The binder covers a face of small ribosomal subunit protein uS17 from Coxiella burnetii where beta strands and adjoining loops present nonpolar patches among charged side chains. It is a nanobody, numbered sequentially along its chain, as is the target. All structures and binding outcomes here are computed predictions, not measurements.

Target: MNKNEKMVRSLMGTVVSNKMNDTVVVRVERRVKHPKYGKFIKRSTKIHAHDKGNGCQIGDIVTIRECRPISKTKSWTLVKINERAEKVE

Starting design: EVQLLESGGGEVQPGGSLRLSCAASGFTISDYTMSWYRQAPGKQREWVSVIDIDGGAYYAESVKGRFTISRDNAKNTLYLQMSSLRAEDTAVYYCVRTDFLYSGYDNEVYRYWGQGTLVTVKP

Structure prediction before any mutation:
Amino acid sequence: MNKNEKMVRSLMGTVVSNKMNDTVVVRVERRVKHPKYGKFIKRSTKIHAHDKGNGCQIGDIVTIRECRPISKTKSWTLVKINERAEKVE
Amino acid sequence: EVQLLESGGGEVQPGGSLRLSCAASGFTISDYTMSWYRQAPGKQREWVSVIDIDGGAYYAESVKGRFTISRDNAKNTLYLQMSSLRAEDTAVYYCVRTDFLYSGYDNEVYRYWGQGTLVTVKP
Repeated sequence: MNKNEKMVRSLMGTVVSNKMNDTVVVRVERRVKHPKYGKFIKRSTKIHAHDKGNGCQIGDIVTIRECRPISKTKSWTLVKINERAEKVE
Repeated sequence: EVQLLESGGGEVQPGGSLRLSCAASGFTISDYTMSWYRQAPGKQREWVSVIDIDGGAYYAESVKGRFTISRDNAKNTLYLQMSSLRAEDTAVYYCVRTDFLYSGYDNEVYRYWGQGTLVTVKP
């Protein structure tokens, strides 16, 4: 009954900027309905997410989650770093 | 079947240029996030560059300003134009398609890797 009721709880993407304080910019893929053809297609978008302490590096694969707005452009937060761009041993 | 075939590697002197190509088959390259990774001898693989489905291009700091990622959708081919090459750029370069798999609880990243093409920058 409720299989997709909370489906977009988190998104994954690639860190493309980490230059702002406590903020990471993540490129994510989203499924959207094509306005002309009506079927779902993939689109890419940048999301500004809170990254306290600037732990992310460009190229990292991360998971982000929607949260209460922190600022005008920041209503997402970092959940975890799935993969480092450079693996550290 | 997803296949990625890199070419264009070789030996080059410092300051030189090479263009790497990655011919994709089994999927349409513009529908996916495509990346270049590299692996130097004795080191782990590292991310080099990414081009997203809308054409946004991003680079590791170590290559920014020297490398350009691009694609030719008509040829279903990804490119990496490398210039001002340095000894530390010596590595096997891999073409990569990254899939983000959402299952609600166990979200996963899956990658399709090419065989790699060797770039050697002579000291």

## Variant 1: Y32K and F100Y

The binder's Y32, in CDR1, grazes target E29 and K42, while F100, in CDR3, rests on target M12, G13, E29 and I61. Modeled together, Y32K and F100Y appear to impair binding. No reliable pose emerges. The added hydroxyl may suit the largely nonpolar patch poorly, but either substitution could be responsible.

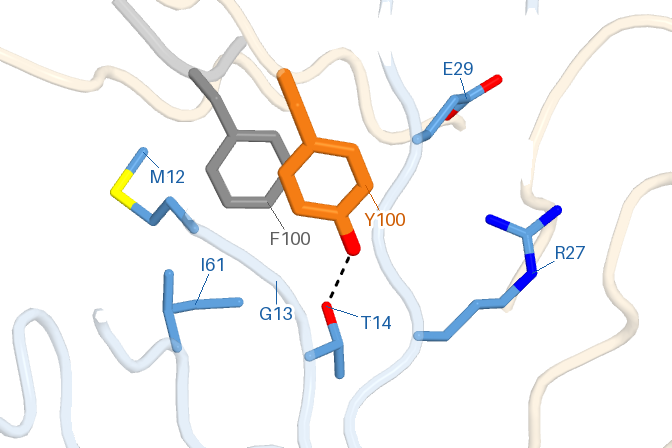
F100Y near target M12, G13, E29 and I61, with the old side chain gray, the new one orange and target residues blue. Throughout, dashed lines are the polar contacts of just the one model drawn; the text counts only contacts that most of the models share.

## Variant 2: F100G and R111K

F100G removes that same ring, and R111K shortens the CDR3 side chain that forms a salt bridge with target E83. Binding is expected to decrease relative to the starting design. The binder's placement is uncertain. Glycine offers little packing and loosens loops, a plausible cost, though the pair does not isolate it.

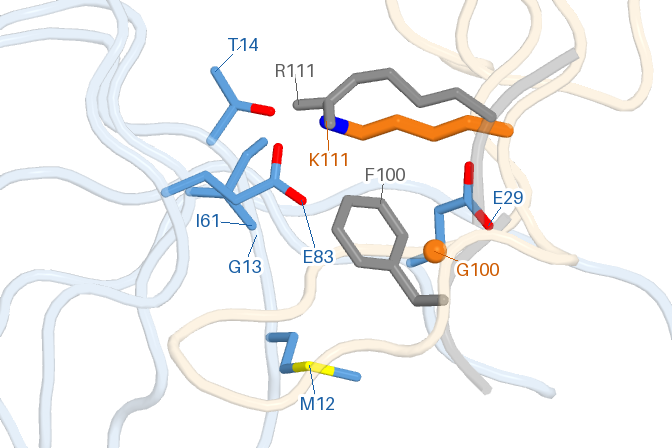
F100G and R111K laid onto the earlier pose, near target M12, I61 and E83.

## Variant 3: D54F

In CDR2, D54 lies against target S44 and hydrogen-bonds to its backbone. With D54F, predicted affinity declines. The new contacts cannot be trusted, but phenylalanine cannot make that hydrogen bond and may be too bulky for this polar site.

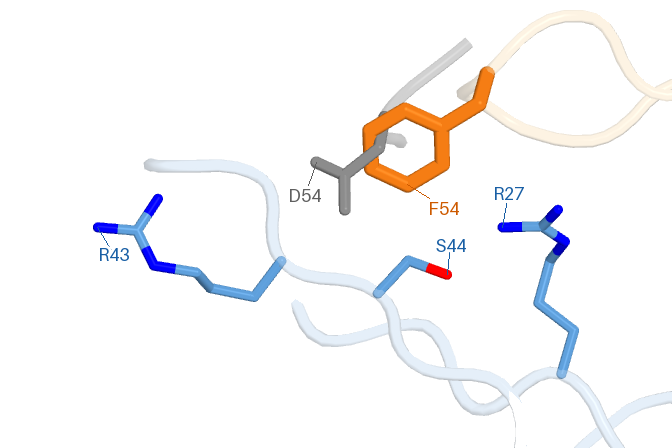
D54F near target R27, R43 and S44.

## Variant 4: R111T

R111T puts a short, neutral side chain in place of the binder's partner for target E83. The swap is predicted to leave a weaker binder. There is no dependable pose, but losing the salt bridge is the likely cause.

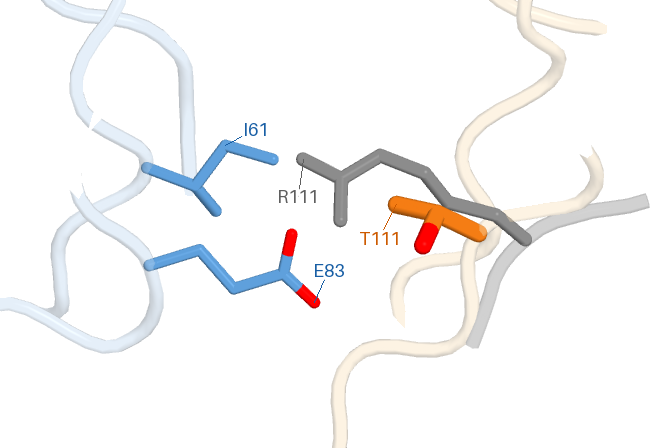
R111T near target I61 and E83.

## Variant 5: Y102V

The binder's Y102, in CDR3, covers target L11 and M12 and hydrogen-bonds to the M12 backbone. When modeled, Y102V appears to impair binding, so the starting design stays. The complex is poorly defined. Valine has no polar group to offer the target backbone, which may explain the loss.

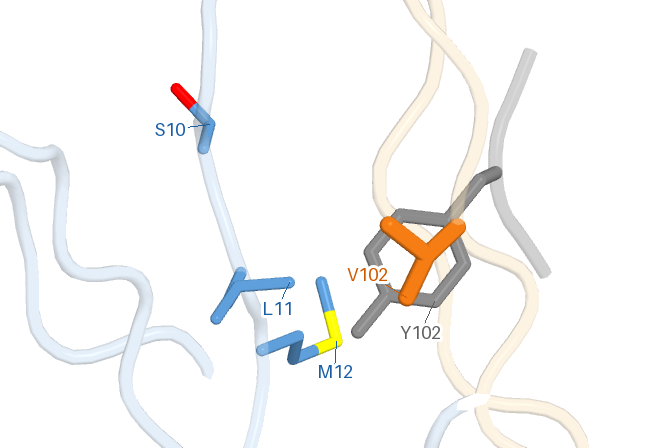
Y102V near target S10, L11 and M12.

## Variant 6: D52F

In CDR2, D52 forms a salt bridge with target R27 and a hydrogen bond with target S44. With D52F, binding is expected to increase, making this the best design so far.

The ring lies across target T14, V16, R27 and E29. Binder D54 takes over the salt bridge, giving up its bond to the target S44 backbone, and binder I53 replaces T33 in making a backbone hydrogen bond to target E29. The gain probably comes from burying more strand surface while a neighbor keeps the arginine paired.

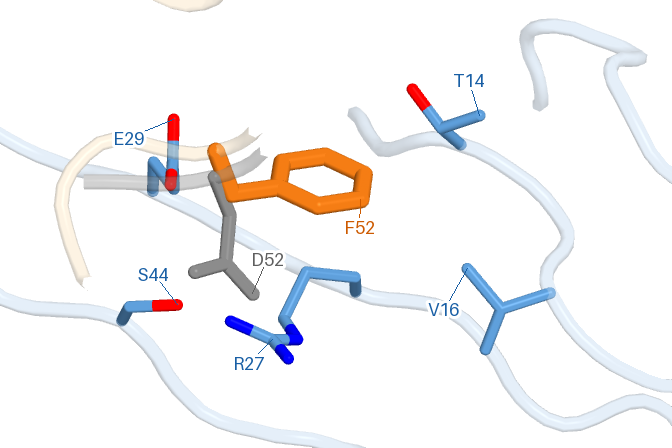
D52F near target T14, V16, R27, E29 and S44.

## Variant 7: R111K

With F52 in place, R111K alone changes the binder residue paired with target E83. Predicted affinity improves, and the substitution is carried forward. Lysine keeps the salt bridge and also lies against E83, while binder V109 gains contact with target I61. Set beside the threonine result, this suggests that the site needs a positive charge and that the slimmer lysine fits better.

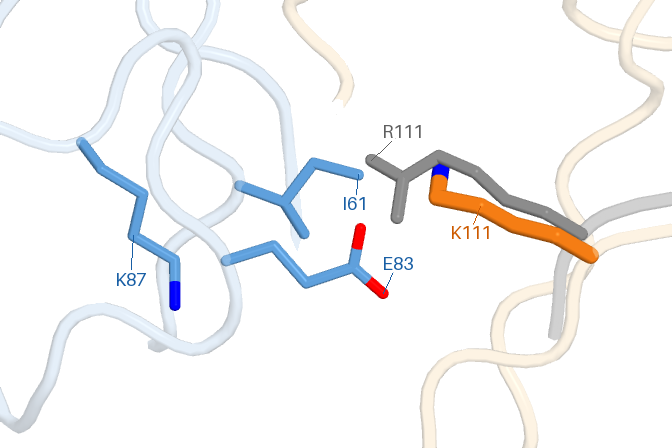
R111K near target I61, E83 and K87.

## Variant 8: L101D

L101, in CDR3, only brushes target M12. Swapping in L101D is predicted to leave an equally good binder, and it is not kept. Aspartate makes the same marginal contact, so the position probably contributes little.

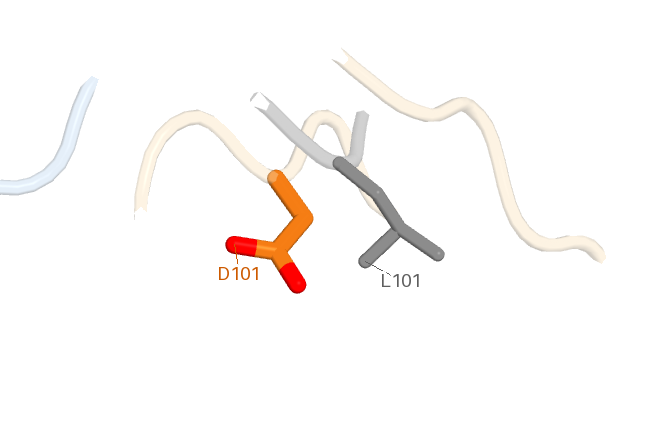
L101D, with no target residue close enough to draw.

## Variant 9: S103K

S103, also in CDR3, has no persistent contact with the target. Modeling S103K appears to leave binding unaffected, and serine stays. Lysine finds no partner either, presumably remaining in solvent.

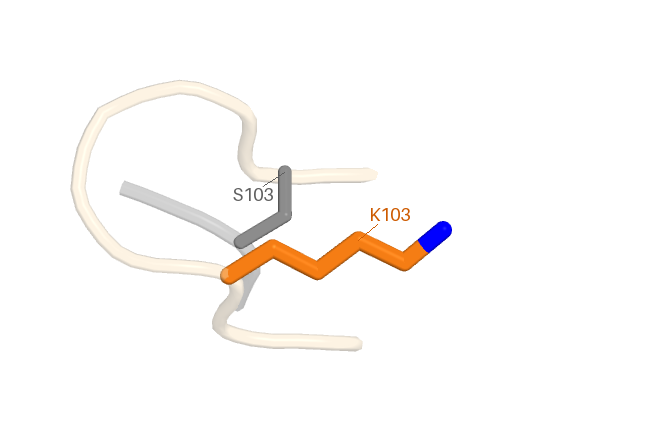
S103K, with no target residue near enough to show.

## Variant 10: N107F

In the best design so far, N107 of CDR3 sits against target M12. Once N107F is introduced, binding is expected to decrease. The ring reaches target S10, L11 and M12, and binder Y32 gains a hydrogen bond to target R31. However, binder V109 and K111 lose their packing against target N82 and E83, respectively. The bulk may shift the loop at a cost greater than the local gain.

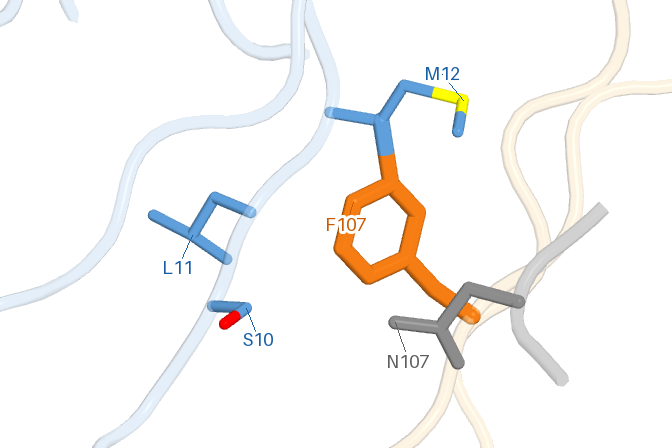
N107F near target S10, L11 and M12, with the old binder laid onto the new pose.

## Variant 11: F52Y and D54Y

Both substitutions fall in CDR2, where F52 covers target T14, V16, R27 and E29, and D54 pairs with R27 close to the like charge of E29. Predicted affinity falls far below the best design so far. No credible pose remains. Removing the acidic partner of target R27 while crowding two tyrosines together could explain this, though their effects cannot be separated.

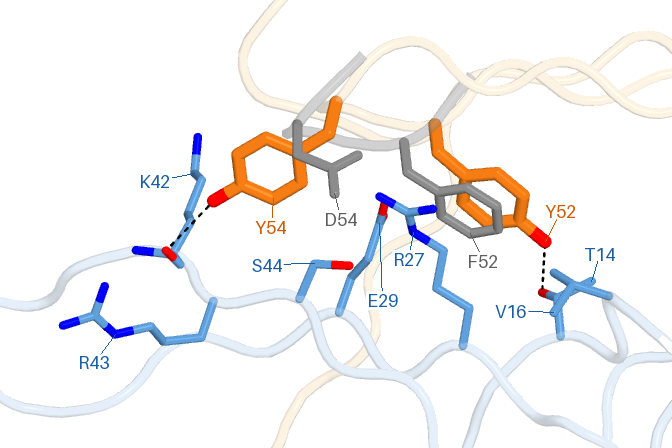
F52Y and D54Y near target T14, V16, R27, E29 and S44.

## Variant 12: D31E and F52Y

D31E lengthens a CDR1 residue that touches target K42, and F52Y adds a hydroxyl to the ring over target T14, V16, R27 and E29. Together they are predicted to leave a weaker binder.

Binder E31 makes a backbone hydrogen bond to target K42. Binder Y52 hydrogen-bonds to target T14 but leaves V16, and binder F100 and V109 lose target I61 and N82, respectively. The new polar bonds may not repay the lost packing, although neither substitution is tested alone.

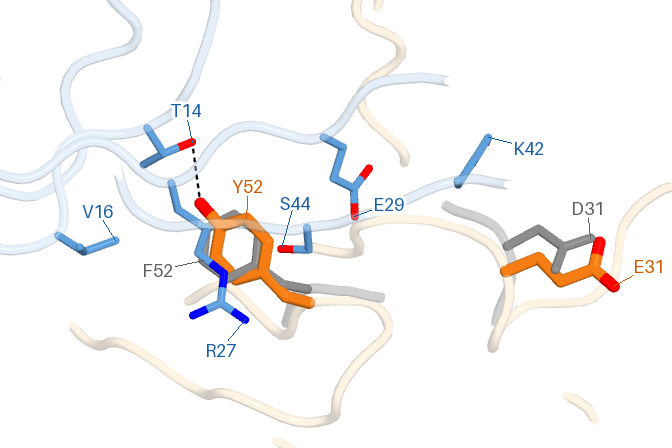
F52Y and D31E near target T14, V16, R27, E29 and K42.

## Variant 13: Y105D and V109P

In CDR3, Y105 has no lasting target contact, while V109 touches target I61 and N82. Modeled together, Y105D and V109P appear to leave binding unchanged, and neither is kept. Aspartate stays free, and proline meets target M12 and I61. Gains elsewhere, including a hydrogen bond from binder Y37 to target E83, may offset the contacts that CDR2 loses with target E29.

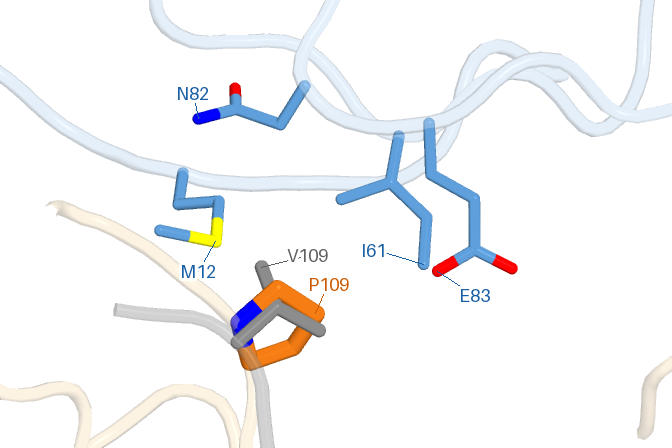
V109P near target M12, I61, N82 and E83.

## Variant 14: D54E

D54E lengthens the binder's acid that pairs with target R27 near E29. Binding is expected to stay level, so aspartate remains. Glutamate instead lies against target R43 and hydrogen-bonds to the target S44 backbone. This looks like an even exchange at a site that accommodates acids more readily than aromatic rings.

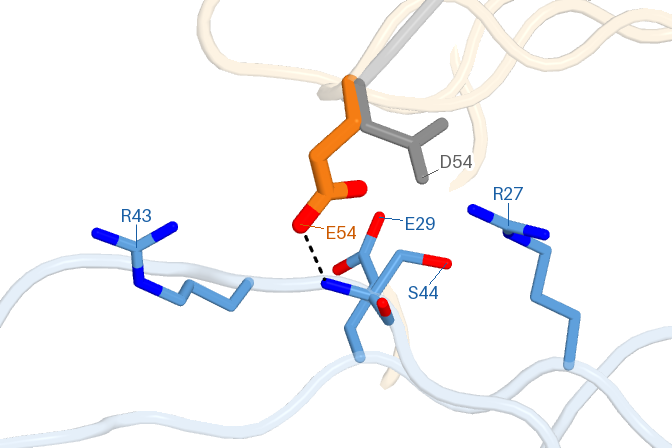
D54E near target R27, E29, R43 and S44.

## Variant 15: G104P

G104P restricts the CDR3 backbone at a residue with no stable target contact. Predicted affinity matches the best design so far, and glycine stays. Proline adds no contact, and the loss of packing between binder D31 and target K42 seems to cost little.

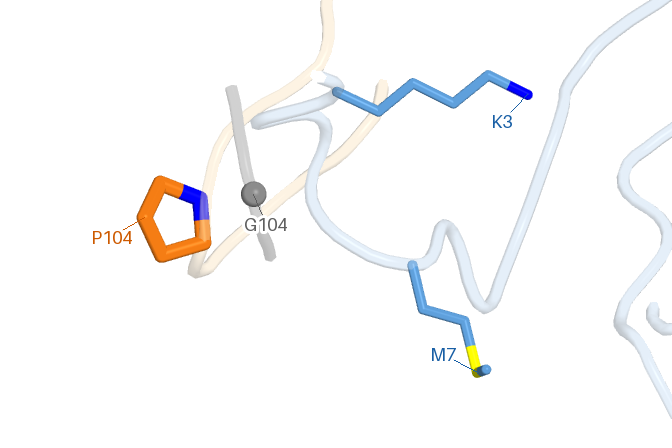
G104P near target K3 and M7.

## Variant 16: Y102N and V109F

Y102N shrinks the CDR3 residue that covers target L11 and M12 and bonds to the M12 backbone. V109F enlarges the one against target I61 and N82. Swapping in both is predicted to give a stronger binder, and both are kept.

Asparagine retains the tyrosine's contacts and adds a hydrogen bond to the target E29 backbone, while phenylalanine spans target M12, I61 and E83. Binder G104 now pairs backbone to backbone with target S10, binder Y105 reaches target M7, and binder Y37 hydrogen-bonds to target E83, though binder F52 loses target E29. Backbone bonding that valine could not supply at 102 and fuller packing at 109 may both help, but neither can be credited alone.

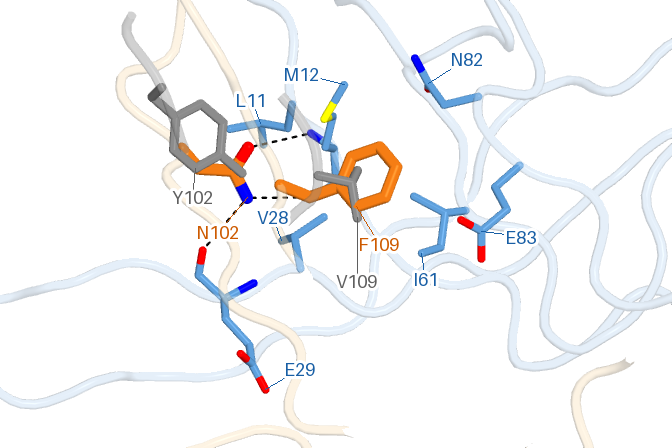
Y102N and V109F near target L11, M12, E29, I61 and E83, with the old binder laid onto the new pose.

## The resulting design and what the target favors

The best design overall carries D52F, Y102N, V109F and R111K. It is predicted to bind far better than the starting design, with moderate confidence in the modeled interface.

Final design: EVQLLESGGGEVQPGGSLRLSCAASGFTISDYTMSWYRQAPGKQREWVSVIFIDGGAYYAESVKGRFTISRDNAKNTLYLQMSSLRAEDTAVYYCVRTDFLNSGYDNEFYKYWGQGTLVTVKP

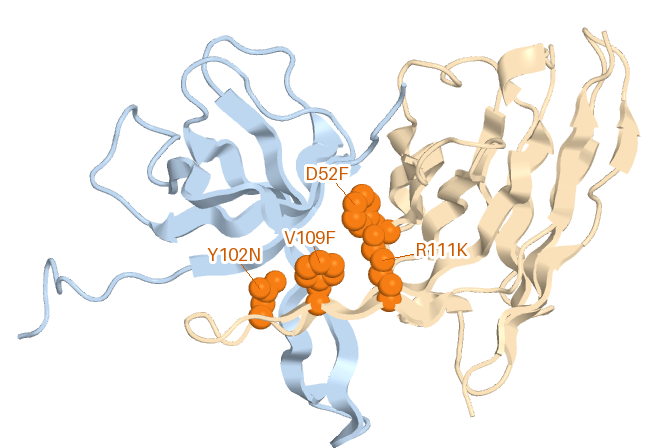
The whole final complex, with the target pale blue, the binder pale orange and side chains that differ from the start as orange spheres.

The predictions favor phenylalanines on the strand surface: binder F52 over target T14, V16 and R27, and binder F100 and F109 around target M12 and I61. Beside these, they favor an acid at binder position 54 near target R27, lysine at binder 111 for target E83, and a side chain at binder 102 that can hydrogen-bond to the target backbone. Binder W47, against target I58, G59 and A85, and binder Y58, against target V16 and R27, also form part of the interface but are untested.

Binder positions 101, 103, 104 and 105 tolerate the substitutions tried, although the last two touch the target in the final design and may now be less forgiving. The predictions disfavor aromatic rings at binder 54, phenylalanine at 107, valine at 102 and threonine at 111. On the weaker evidence of paired substitutions, they also argue against tyrosine at 52 and against replacing F100.